Nanobody mutations at the surface of a DUF4399 domain

The target is a DUF4399 domain-containing protein.

Target sequence: MLVRTAGLVFCAGLAVSACGRSEPAGPRVFFVQPADGATVKSPVRLEFGAEQFQIAAVPQGTLTESRPNLGHHHVGIDADCLPAGTAIPRAAPWVHFGDGKNVIDMQLPPGSHRLTLQIGDDLHRTIEGLCSTIAVNVTE

Starting nanobody, numbered sequentially along the chain: QLQLVESGGGLVQAGGSLRLSCTASGSTYSMGWFRQGPGKEREFVAVIDGGGSETYYVDSVKGRFTISRDNAKNTLYLQMNSLKSEDTAVYYCAALLTWISEQLYWGKGTRVTVSS

Predicted complex (target, then binder):
């Protein structure tokens, strides 16, 4: 007796993993707004999102180590993603959102700008893969 | 309102040097330089923290440009050595007013032209 099961049926059944579920995305951060390439006026409403990563305010006081799997948003204006493990400068072009906020109205001069959303831990060190860059065109 | 005024721009031959200044109308936390060349996007050049001890540079200027500040004068400097035609740009001063600021303040810029 041939027990050759139709591969199409099992591919559909096995594709339950592929058809019913995309690859696990892993932790990420992104701009909810504006869209990449958007034309906007200043002040620009920036809204940040995170998936599979918890945003938390930096604790008060002097810290010697970071809490695992916690961090806060930073925006680099006309800056690129930093390498993993890098201390994010407490300086321009980096703006730190250490209170854990995820929305702000940002003043930007007219012209094209790159905006980089970067997670930093409690010691402001970058985490692999937790960065996203968009471009915006700021009009008068 | 914080005001930033750049000066020291001008015409210089390739291989030459210029020193830019930016005077702030009050105390600042961090300050930095950006530039925009003809037909290019504005790009980061260099930044210095409020205390003057930590600096960062874009790779294309490392070893040629030095950022510094004099907090008694509320003044930021950029020493530009070994200038190249690619350094031709309007140079903009930017500052954070305090360490908790969520905004940058910008100057109007000073023009640097490097002739080959």
């Amino acid at each position: 007796m041939l027990v050759r099961t139709a591969g199409l049926v099992f591919c559909a059944g096995l594709a339950v993993s592929a058809c019913g579920r995309s690859e696990p995305a892993g932790p990420r951060v992104f701009f909810v707004q504006p869209a990449d390439g958007a034309t906007v006026k200043s002040p620009v409403r920036l809204e940040f999102g995170a998936e599979q990563f918890q945003i938390a305010a930096v604790p008060q006081g002097t810290l010697t180590e970071s809490r695992p799997n916690l961090g806060h948003h930073h925006v680099g204006i006309d800056a690129d993603c930093l390498p993993a493990g890098t201390a994010i400068p407490r300086a321009a072009p980096w703006v730190h959102f250490g209170d854990g906020k995820n929305v702000i109205d940002m003043q930007l001069p007219p012209g094209s700008h790159r905006l980089t959303l970067q997670i930093g831990d409690d010691l402001h060190r970058t985490i692999e893969g937790l960065c996203s860059t968009i471009a915006v065109n700021v009009t008068e | 309102q914080l005001q930033l005024v750049e000066s020291g721009g001008g015409l210089v031959q390739a291989g030459g040097s210029l020193r830019l200044s930016c005077t702030a109308s009050g105390s600042t936390y961090s300050m930095g330089w950006f530039r925009q060349g003809p037909g290019k996007e504005r790009e980061f050049v260099a930044v210095i923290d409020g205390g003057g001890s930590e600096t960062y540079y874009v790779d294309s200027v490392k070893g040629r440009f030095t950022i510094s500040r004099d907090n008694a004068k509320n003044t930021l400097y950029l020493q530009m050595n070994s200038l190249k035609s690619e350094d031709t740009a309007v140079y903009y001063c930017a500052a954070l007013l305090t360490w908790i600021s969520e905004q940058l303040y910008w100057g109007k810029g000073t023009r640097v032209t490097v002739s080959s």

All structures and binding effects described here are predicted by computation, and none is measured experimentally.

1. The first mutant is V47→I/W99→E. In the binder, framework residue V47 rests against target A92, while W99 in CDR3 has no lasting target contact. Engineered into the starting nanobody, the pair tightens predicted binding, and this mutant becomes the parent sequence. I47 still meets A92, and E99 forms a salt bridge with target R90, although binder F44 leaves target P93. The new charge pair plausibly helps, but the two mutations cannot be credited separately.

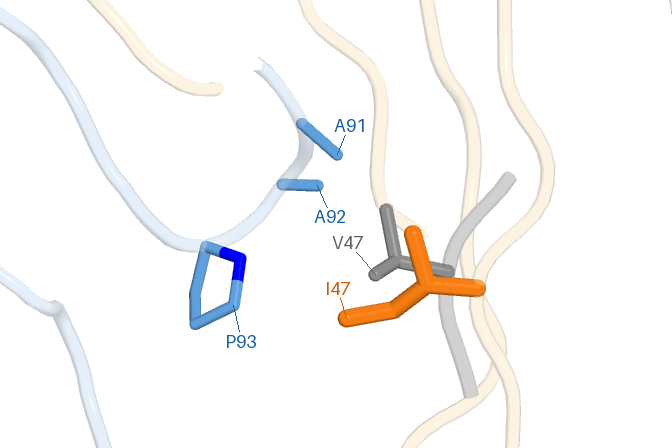
V47→I near target A91, A92 and P93, with the old side chain gray, the new one orange and target residues blue. Here and below, any dashes link polar atoms that lie close in one sampled model; the text goes by what most predictions agree on, which may be fewer bonds.

2. A94→F changes a binder residue at the base of CDR3 that only grazes target A92. The mutation severely compromises predicted affinity, so A94 stays. No reliable bound arrangement emerges, perhaps because an aromatic ring needs far more room than a methyl group.

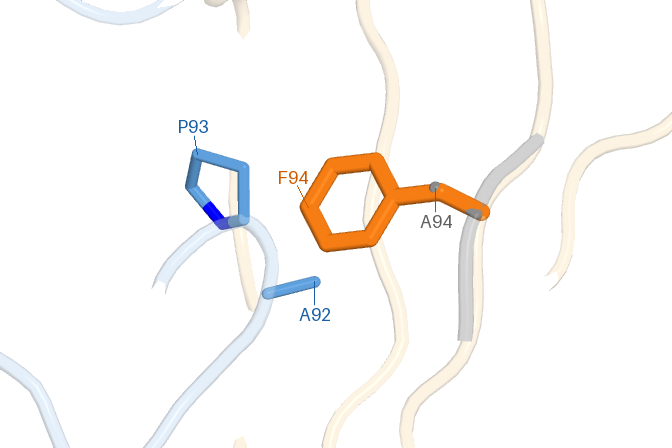
A94→F overlaid on the parent pose, beside target A92 and P93.

3. Q103→W replaces a CDR3 glutamine that hydrogen-bonds to the backbone of target D105 and Q107 and also lies against Q107. Predicted affinity is greatly diminished versus the parent sequence, which stands. The mutant cannot be placed on the target with confidence. A bulky indole probably cannot reproduce the hydrogen bonds of the glutamine amide.

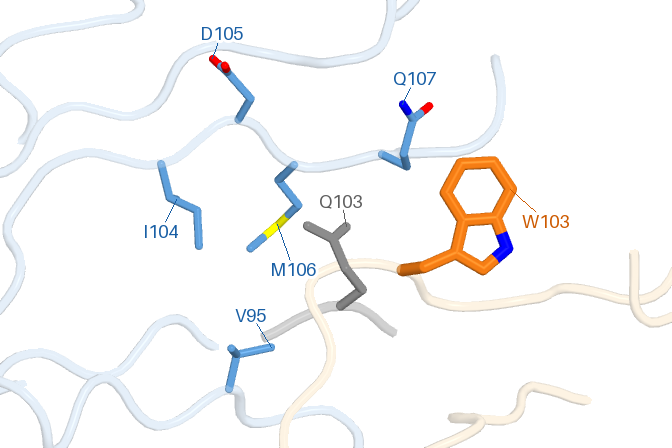
Q103→W with target V95 and I104 through Q107.

4. L96→I/E102→R alters two CDR3 residues. L96 contacts target A91 and A92, while E102 touches target F97 and I104, pairs with target K101 and sits near the like-charged target D99. The combination strongly destabilizes the modelled complex and is dropped. R102 gains a salt bridge to D99 and a hydrogen bond to the target H96 backbone, but loses K101. I96 keeps only A92, and binder L104 loses target A92 and P93. The new polar contacts apparently fail to repay such losses.

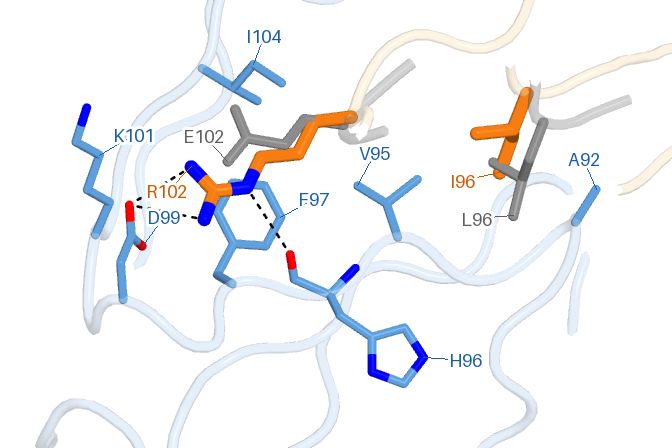
L96→I/E102→R among target A92, H96, F97, D99, K101 and I104.

5. I100→D/E102→P changes binder I100, which has no consistent partner, and again removes the glutamate paired with target K101. Following these mutations, the complex shows badly impaired predicted binding, and neither is kept. D100 finds no partner, P102 touches only target I104, and binder Q103 loses its bond to target D105. Losing the salt bridge and constraining the loop with proline may both contribute.

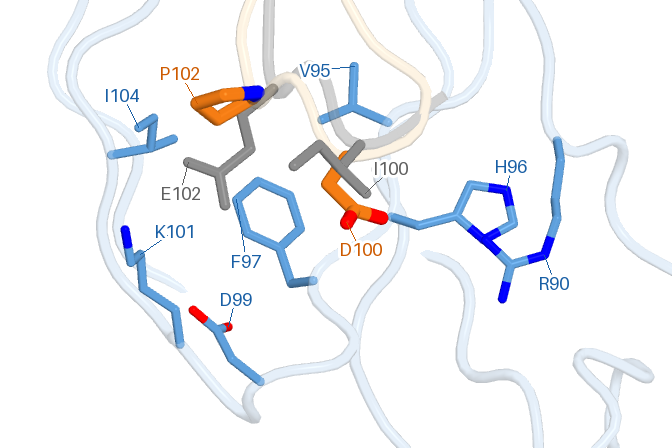
I100→D/E102→P near target H96, F97, D99, K101 and I104.

6. L96→I alone changes the binder leucine lying against target A91 and A92. Introduced into the parent sequence, it loosens predicted binding and is set aside. I96 contacts only A91, and binder R42 loses a backbone hydrogen bond with target R114. Branching close to the backbone may fit poorly here. The loss is smaller than in mutant 4, suggesting that E102→R adds a cost there.

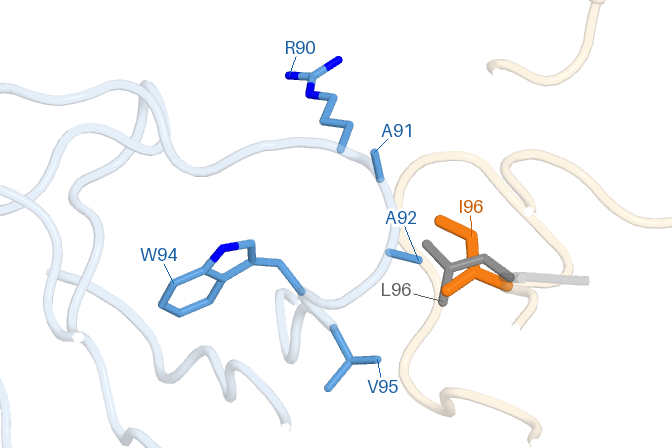
L96→I beside target R90, A91, A92, W94 and V95.

7. Q103→T shortens the binder side chain that reaches the backbone of target D105 and Q107. The mutation sharply reduces computed affinity, and Q103 remains. The model yields no dependable complex. Threonine is polar, but probably too short to make the same bonds.

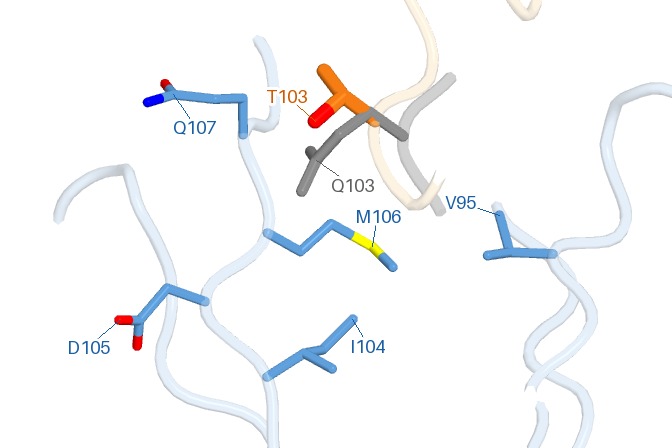
Q103→T with target V95 and I104 through Q107.

8. Y29→H replaces a CDR1 tyrosine that just brushes target R90. Predicted affinity improves over the parent sequence, and H29 is carried forward. The histidine hydrogen-bonds to the R90 backbone, while binder R42 loses its backbone bond with target R114. The smaller ring may position a polar atom better against this target loop.

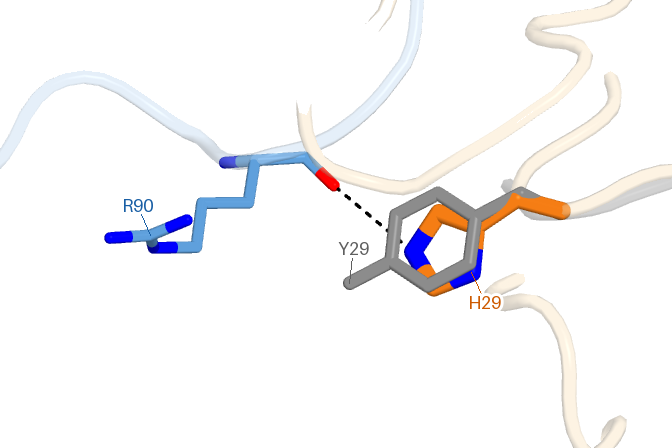
Y29→H next to target R90.

9. L104→V trims a CDR3 leucine nestled against target I77, A92 and P93. The change destabilizes the predicted complex, so L104 is retained. V104 keeps I77 and P93 but misses A92. Binder I47 also loses A92, and binder H29 loses its bond to target R90. Leucine's reach seems to help seat the binder on this nonpolar patch.

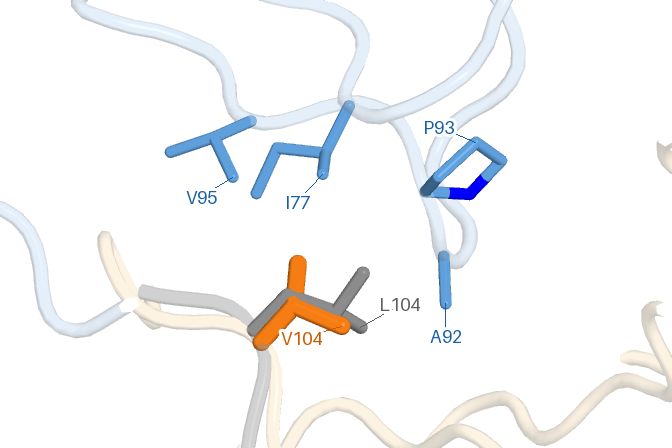
L104→V among target I77, A92, P93 and V95.

10. H29→Q/E99→W changes two binder residues that engage target R90, H29 through a hydrogen bond and E99 through packing and a salt bridge. Following the double mutation, modelled binding is much weaker, and the parent sequence stands. Q29 has no persistent contact, and W99 lies against R90 without complementing its charge. The loss of both polar interactions is a likely cause, though their shares are unresolved.

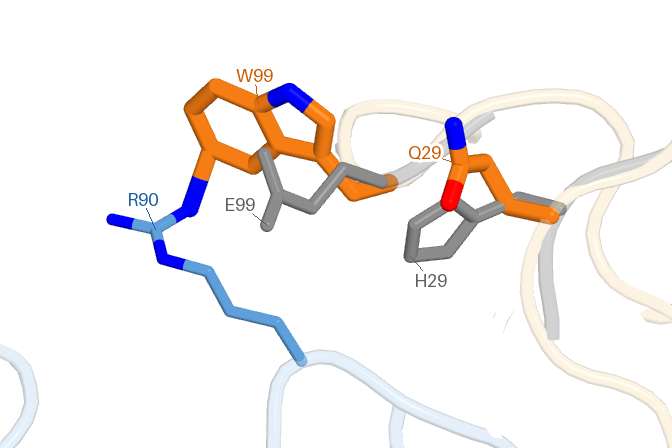
H29→Q/E99→W around target R90.

11. H29→F/E102→V replaces the binder histidine bonded to target R90 and the glutamate that contacts target F97, K101 and I104. Built into the parent sequence, the pair greatly loosens predicted binding and is discarded. No trustworthy binding geometry results. Neither nonpolar side chain can supply the former hydrogen bond or salt bridge, which may explain the decline.

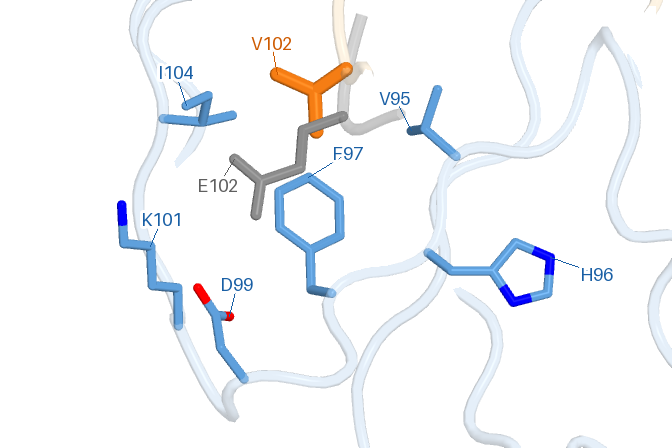
E102→V near target V95, H96, F97, D99, K101 and I104.

12. S101→T/Q103→D alters binder S101, in faint contact with target V95 and H96, and binder Q103, bonded to the backbone of target D105 and Q107. The mutations heavily compromise expected affinity and are not adopted. The binder's placement becomes uncertain. Aspartate is shorter than glutamine, lacks its amide donor and might repel D105, although T101 could also contribute.

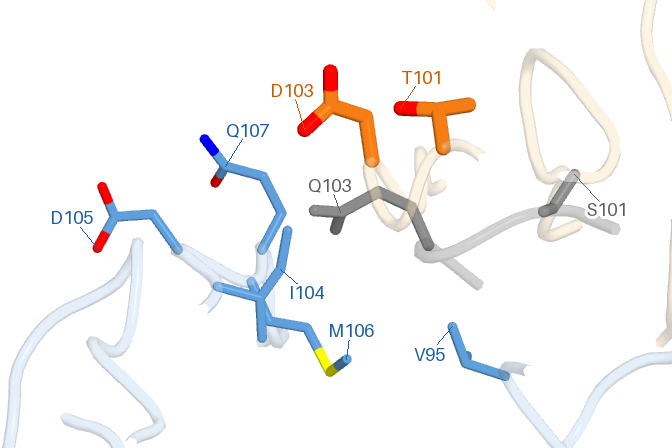
S101→T/Q103→D with target V95 and I104 through Q107.

13. Q103→K puts a positive charge in place of the binder amide that bonds to target D105 and Q107. Computed affinity falls far below that of the parent sequence, which keeps Q103. No convincing bound structure is found. With tryptophan and threonine also disfavored, the site appears to need glutamine's particular combination of length, donor and acceptor.

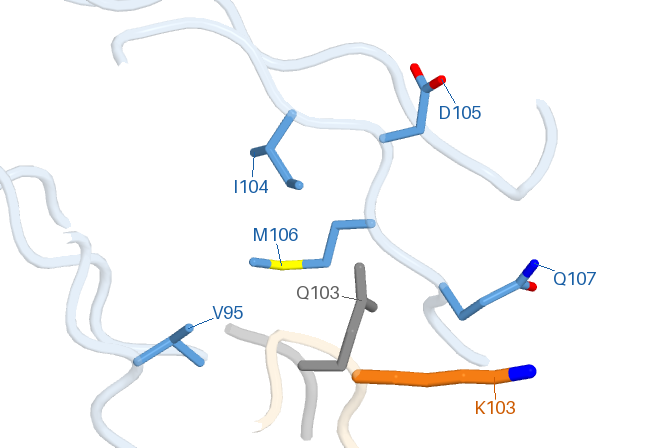
Q103→K with target V95 and I104 through Q107.

14. L96→A removes most of the binder side chain that contacts target A91 and A92. The mutation stabilizes the predicted complex and joins the parent sequence. A96 only skims A92, and binder H29 loses its bond to target R90, but binder I100 and L104 gain contacts with target H96 and V95, respectively. Unlike isoleucine, alanine may leave room for CDR3 to settle against that target strand.

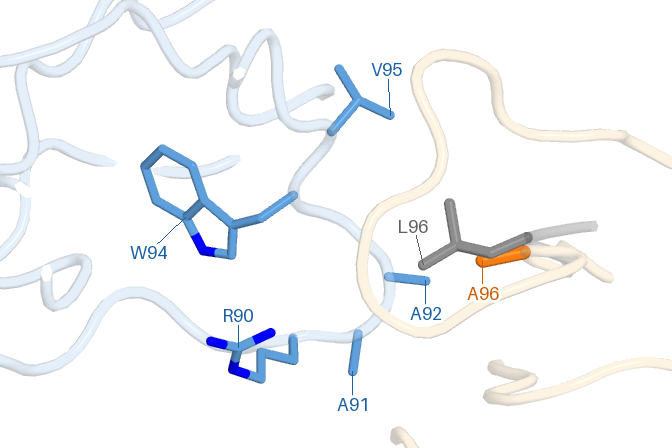
L96→A beside target R90, A91, A92, W94 and V95.

15. S30→M/S101→K replaces two binder serines. S30 in CDR1 touches target A91 and hydrogen-bonds to the target A92 backbone, while S101 now shares a backbone-to-backbone bond with target H96. Following these mutations, predicted binding is severely impaired, and both serines stay. The interface cannot be modelled reliably. Either long side chain might crowd a close approach to the target backbone.

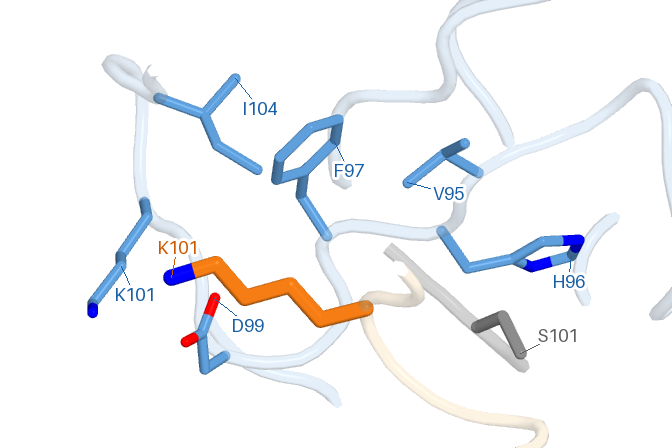
S101→K near target V95, H96, F97, D99, K101 and I104.

16. S30→I changes only the binder serine that meets target A91 and A92. Placed in the parent sequence, it weakens predicted binding drastically and is rejected. No well-defined complex emerges. Isoleucine adds bulk and removes the hydroxyl, probably a poor exchange so near the target backbone.

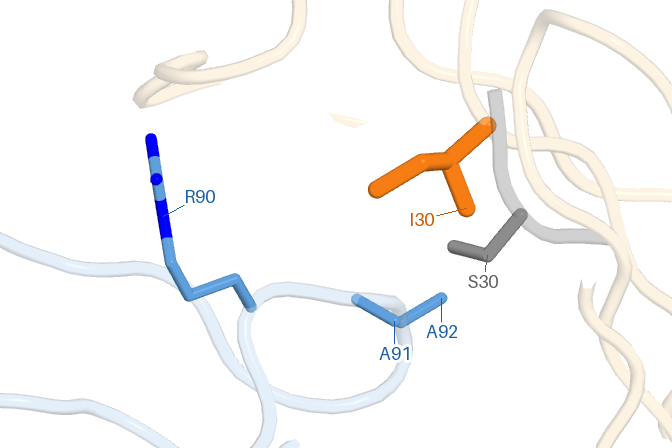
S30→I beside target R90, A91 and A92.

17. S30→D/I100→L alters the binder serine bonded to target A92 and the isoleucine resting on target H96. The pair deeply compromises predicted affinity, leaving the parent sequence in place. New contacts cannot be assigned with confidence. Aspartate cannot ordinarily donate a hydrogen bond as serine does, which may matter, but the effect of L100 is not isolated.

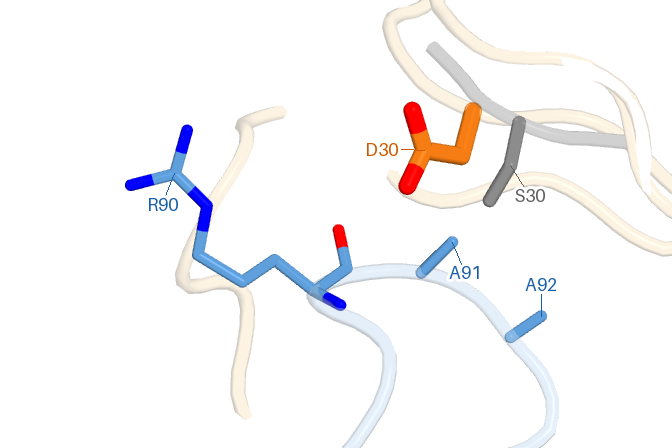
S30→D beside target R90, A91 and A92.

The best design overall is mutant 14, carrying Y29→H/V47→I/L96→A/W99→E. Its interface is modelled with confidence, and its predicted binding is far better than that of the starting nanobody.

Final sequence: QLQLVESGGGLVQAGGSLRLSCTASGSTHSMGWFRQGPGKEREFVAIIDGGGSETYYVDSVKGRFTISRDNAKNTLYLQMNSLKSEDTAVYYCAAALTEISEQLYWGKGTRVTVSS

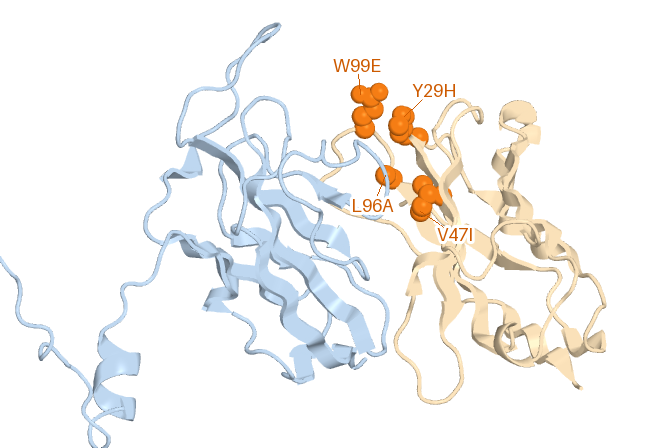
The final complex, with the target pale blue, the binder pale orange and side chains that differ from the start as orange spheres.

The predictions favor a binder that hydrogen-bonds to the target's exposed backbone: a small serine at binder position 30 for target A92, glutamine at 103 for target D105 and Q107, and the main chain of 101 for target H96. Hydrophobic binder residues F34, I47, L104 and W106 cover the patch around target I77, A92, P93, V95 and P109, while binder I100 rests on target H96. Binder glutamates 41 and 102 pair with target R114 and K101, and alanine is preferred at binder position 96. Binder H29 and E99 belong to the favored combination, although the final model retains only E99's packing against target R90, without either polar bond.

In the binder, the predictions argue against replacing Q103, shortening L104, adding a ring at 94 or placing isoleucine at 30 or 96. Every tested combination that removes S30 or E102 is also strongly disfavored.